Reshaping a nanobody against a plant YABBY protein

The starting design is a nanobody that rests its binding loops against a helical surface of a plant-specific YABBY family transcription factor from flowering plants. Every structure and effect on binding described here comes from computation, not experiment.

Target sequence: MIYCHNYNHVIPCLHCHPHSYIRMVQHLIERCLLLYMNRQQCVKALAKYASIRPCITITVWRELEKENKDFFEAYFQALSLQAFYGHI

Starting nanobody: QVQLVESGGGMVQPGGSLRLSCAASGFLFNIHYMSWVRRAPGKGPEWVSTISKSGSSTDYADSVKGRFTISRDNAKNTLYLQMNSLKPEDTALYYCAKHDTFFPGEIDYWGQGTQVTVSS

Numbering runs sequentially along each chain, with no antibody scheme. In CDR1, Leu28 lies against the target's Glu30, Leu33, Leu34 and Phe71. In CDR2, Lys53 hydrogen-bonds to target Asn68 and the backbone of Glu67. CDR3 sets Phe102 against the helices, while its Asp100 and Glu106 form salt bridges with target Arg23. Each mutant swaps nanobody residues in the current lead, the best design so far, and is judged against it.

Phe27→Tyr + Leu28→Arg + Phe102→Met is predicted to be harmful. The mutant has no reliable pose. Phe27 only grazes the target, so losing the well-packed Leu28 or Phe102 is the likelier cause.

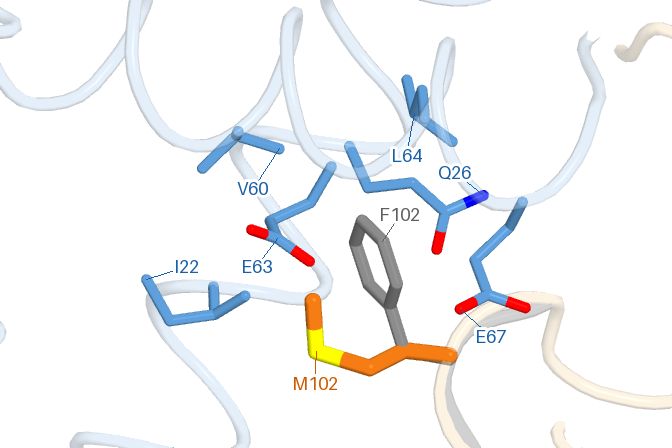
Phe102→Met laid onto the earlier pose near target Ile22, Val60 and Leu64, with the old side chain gray, the new one orange and target residues blue. In every panel, a dashed line is a polar contact in that particular model; the description keeps to bonds found in a majority of the models.

Thr101→Val is favored by the calculation and gives a new current lead. Threonine hardly reaches the target, whereas valine settles against its Gln26 and Leu64. Trading a hydroxyl for a methyl preserves the shape and probably suits the greasy leucine better.

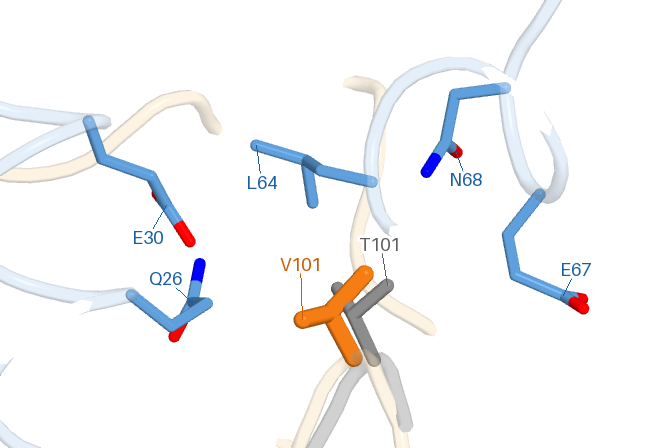
Thr101→Val beside target Gln26, Leu64 and Asn68.

Ile31→Pro is predicted to be very damaging. Isoleucine rests on target Glu30, Asn68 and Phe71, and with proline the placement becomes uncertain. Proline may both remove that packing and distort CDR1.

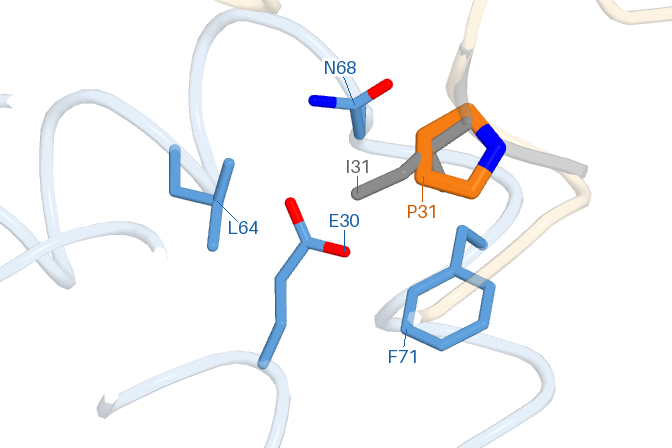
Ile31→Pro laid onto the earlier pose near target Glu30, Asn68 and Phe71.

The calculation strongly disfavors Leu28→Lys. No convincing pose emerges, plausibly because a charged tip is costly to bury against the target's nonpolar Leu33, Leu34 and Phe71, even with its acidic Glu30 nearby.

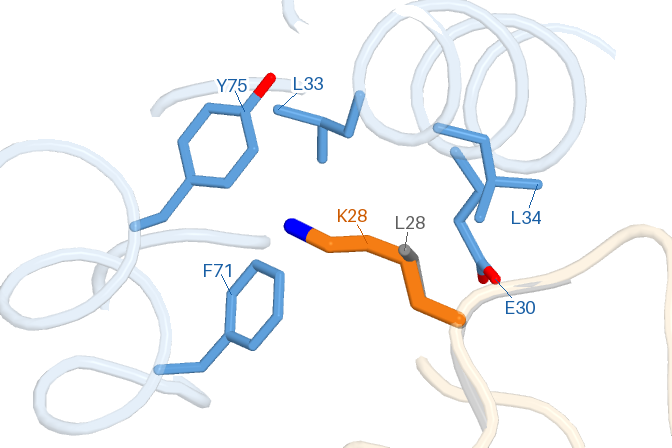
Leu28→Lys laid onto the earlier pose near target Leu33, Leu34 and Phe71.

Asp100→Asn is predicted to be harmless, but brings no gain and is not kept. The salt bridge to target Arg23 disappears, and the neutral amide only brushes Arg23 and Gln26. That charge pair apparently contributes little.

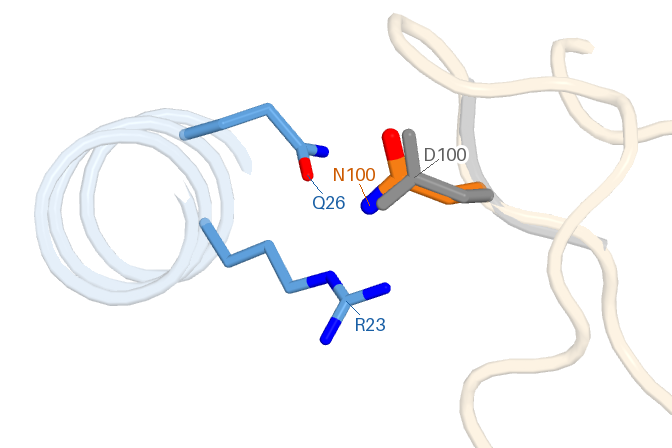
Asp100→Asn beside target Arg23 and Gln26.

Val101→Thr + Phe102→Val + Phe103→Trp is disfavored by the calculation. Thr101 and Asp100 gain hydrogen bonds to target Asn68 and Gln26 respectively, and Trp103 reaches target Ile22 as well as His19. But where Phe102 covers the target's Ile22, Gln26, Val60, Glu63 and Leu64, valine keeps only Gln26. Lost packing at 101 and 102 may outweigh the additions.

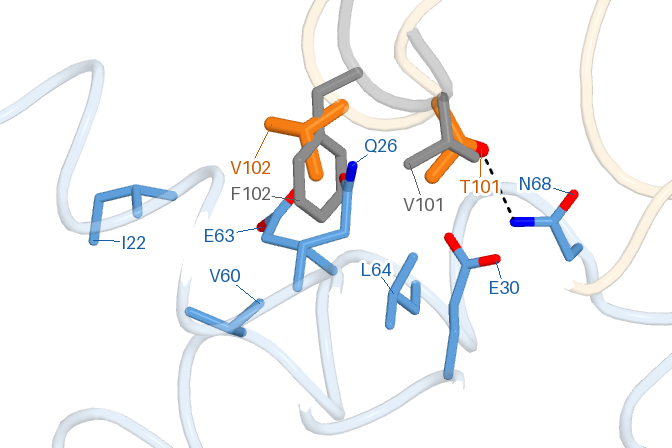
Phe102→Val and Val101→Thr near target Gln26, Leu64 and Asn68.

Leu28→Asn is predicted to be very harmful, and the nanobody cannot be placed with confidence. Asparagine is uncharged, so this result and the lysine one together suggest that the position needs a hydrophobic side chain.

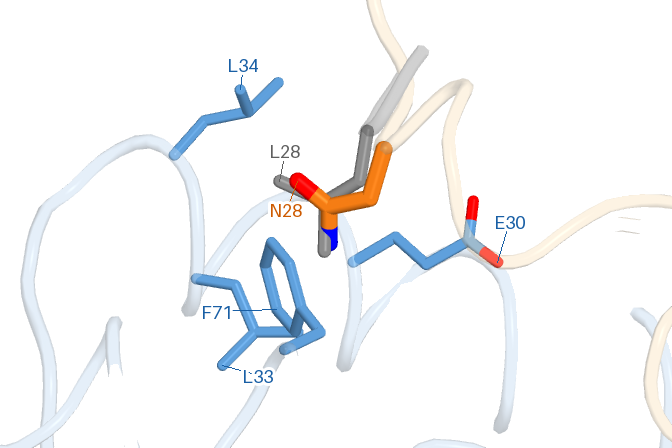
Leu28→Asn beside target Glu30, Leu33, Leu34 and Phe71.

His32→Tyr is predicted to be tolerated, leaving the current lead unchanged. Tyrosine preserves histidine's hydrogen bond and packing with target Glu30 and adds a hydrogen bond to target Gln26, while Asp100 gains packing against target Arg23. The contacts do not explain why these extras earn nothing.

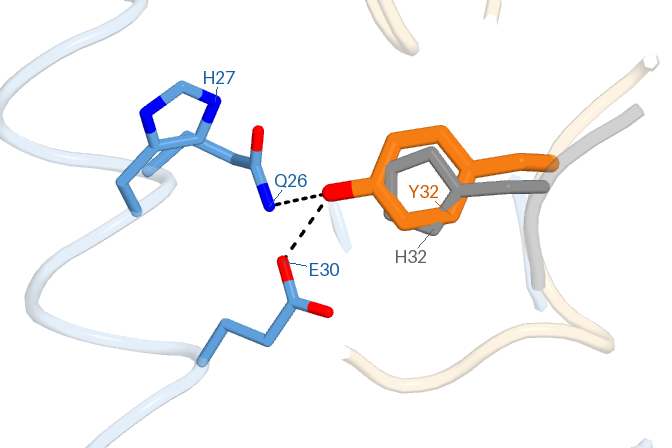
His32→Tyr beside target Gln26, His27 and Glu30.

Asp100→Ala + Phe102→Arg is strongly disfavored by the calculation and yields no trustworthy pose. Since Asp100 can lose its charge to asparagine, suspicion falls on putting arginine among the target's Ile22, Val60 and Leu64, although alanine may contribute.

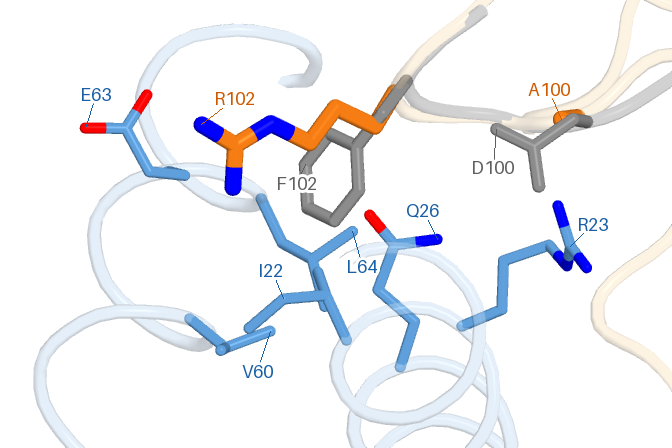
Phe102→Arg and Asp100→Ala near target Ile22, Arg23, Val60 and Leu64.

Asn30→Pro + Phe103→Ser comes out neutral in the calculation and is set aside. Proline leans on target Phe71 as asparagine does, while serine gives up most of the ring's contact with target His19. A large residue at 103 seems dispensable in this design.

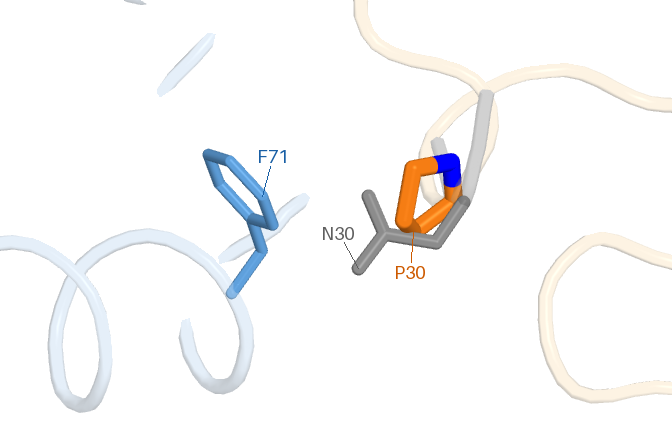
Asn30→Pro beside target Phe71.

Val101→Asn + Phe103→Asn is predicted to be damaging. Asn101 stays against target Leu64 and hydrogen-bonds to Asn68, but loses the packing with Gln26. Asn103 trades packing for a hydrogen bond with target His19. Polar groups must shed water to form such bonds, which may leave too little to repay the lost packing.

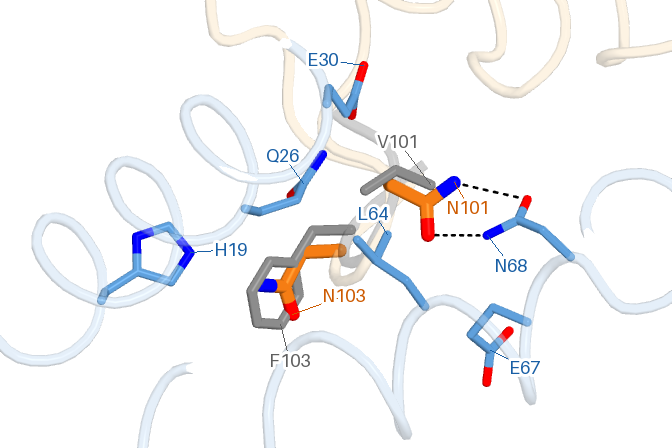
Val101→Asn and Phe103→Asn near target His19, Gln26, Leu64 and Asn68.

The calculation disfavors Phe102→Thr, and the mutant's pose is unresolved. A small, polar threonine probably cannot replace the ring across the target surface spanning Ile22, Val60 and Leu64.

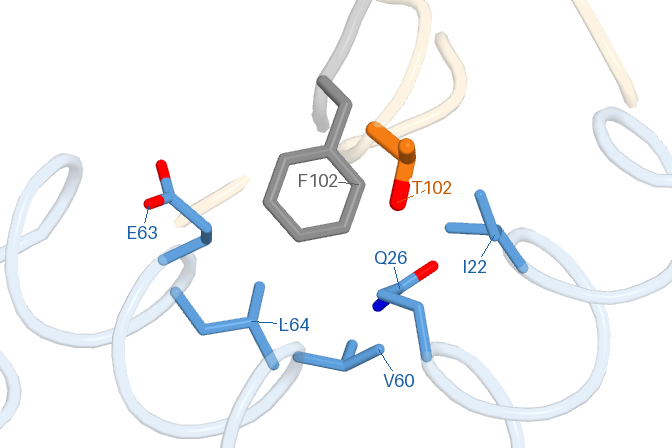
Phe102→Thr beside target Ile22, Gln26, Val60 and Leu64.

Leu28→Ile + Ser56→Gly + Phe102→Ile is predicted to be advantageous, and all three swaps enter the current lead. Ile28 keeps leucine's contacts, and position 56 has no lasting contact before or after. Ile102 lets go of target Ile22 and Val60, retains Gln26, Glu63 and Leu64, and hydrogen-bonds through its backbone to Gln26. Nearby, Phe103 picks up target Ile22, and Asp100 exchanges its salt bridge for a hydrogen bond to target Gln26. CDR3 may be seated better, but no single swap can take the credit.

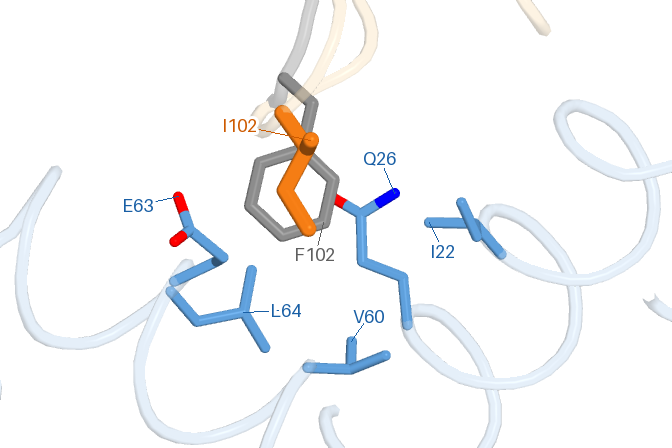
Phe102→Ile beside target Ile22, Gln26, Glu63 and Leu64.

Ile28→Arg + Asn30→Ile is predicted to be highly damaging, with no dependable pose. Asn30 by now only skims target Phe71, so the likelier problem is again a charge facing the hydrophobic patch that Ile28 covers.

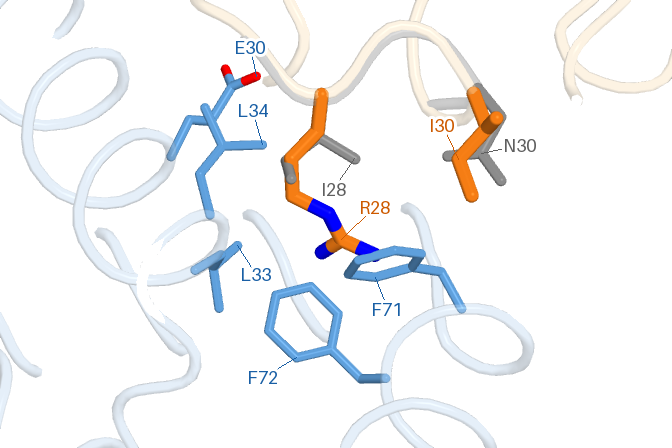
Ile28→Arg and Asn30→Ile laid onto the earlier pose near target Leu33, Leu34 and Phe71.

Phe27→Met is predicted to be harmless and is not carried forward. Either side chain only grazes target Glu30 and Leu34, as suits a position on the rim. A new hydrogen bond from nanobody Asp108 to target His27 brings no evident benefit.

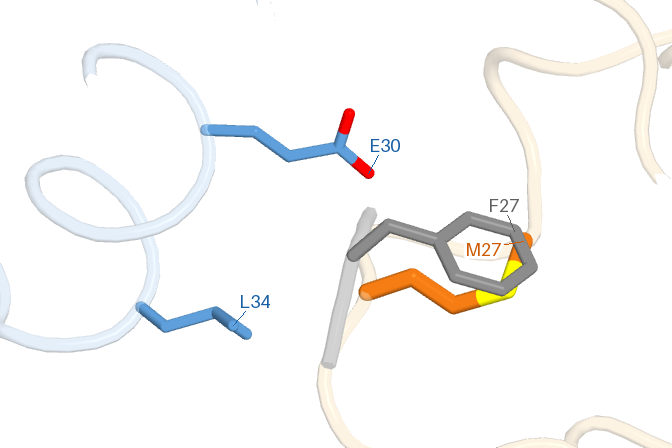
Phe27→Met beside target Glu30 and Leu34.

Asn30→Gln + Pro104→Gly is predicted to be helpful, and this mutant becomes the current lead. The longer glutamine rests against target Phe71, which asparagine scarcely reaches. Neither residue at 104 makes steady contact, though glycine might let CDR3 relax. Either swap could be responsible.

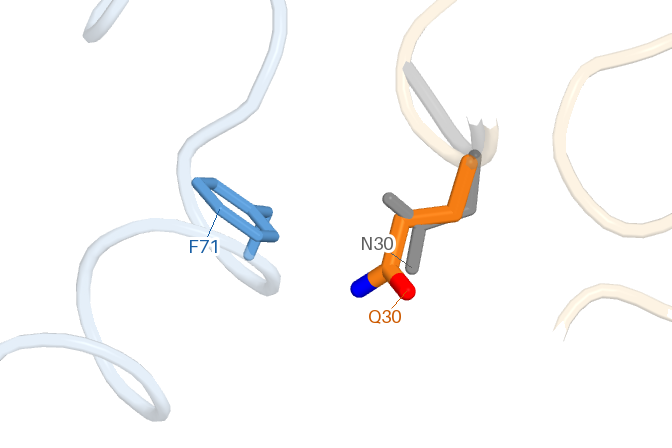
Asn30→Gln beside target Phe71.

Ile28→Leu + Ile102→Phe + Phe103→Arg is heavily disfavored by the calculation and is dropped. Position 28 keeps its contacts. Phe102 adds packing with target Glu67, but the hydrogen bonds from its backbone and from Asp100 to target Gln26 vanish. Phe103 lies against target His19, Ile22 and Arg23, whereas arginine merely brushes His19, perhaps repelled by Arg23. The CDR3 swaps look the likelier cause.

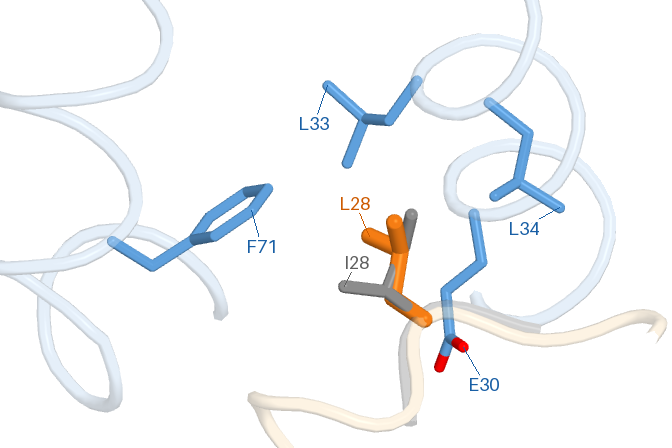
Ile28→Leu beside target Glu30, Leu33, Leu34 and Phe71.

The best design overall carries Leu28→Ile + Asn30→Gln + Ser56→Gly + Thr101→Val + Phe102→Ile + Pro104→Gly. The calculation favors it greatly over the start and models its interface with confidence.

Final nanobody: QVQLVESGGGMVQPGGSLRLSCAASGFIFQIHYMSWVRRAPGKGPEWVSTISKSGGSTDYADSVKGRFTISRDNAKNTLYLQMNSLKPEDTALYYCAKHDVIFGGEIDYWGQGTQVTVSS

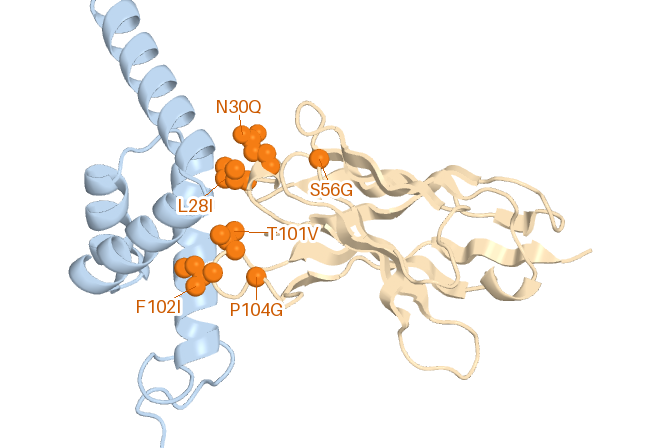
The final complex, with the target pale blue, the nanobody pale orange and side chains that differ from the start as orange spheres.

Against this target, the predictions favor hydrophobic anchors in both CDR1 and CDR3. In CDR1, that means isoleucine or leucine at 28 facing target Leu33, Leu34 and Phe71, supported by Ile31 and with Gln30 alongside. In CDR3, it means valine at 101 and a sizeable nonpolar residue at 102, both near target Gln26 and Leu64. The best combination pairs Ile102 with Phe103, which covers target His19, Ile22 and Arg23.

Around these anchors, the nanobody's His32, Lys53, Asp100 and Glu106 supply polar contacts, though 53 and 106 are untested. Positions 27, 32 and 100 accept conservative swaps, and extra hydrogen bonds alone bring no dependable predicted gain. The predictions argue against polar or charged side chains at 28 and 102, proline at 31, and trading CDR3 packing for side-chain hydrogen bonds.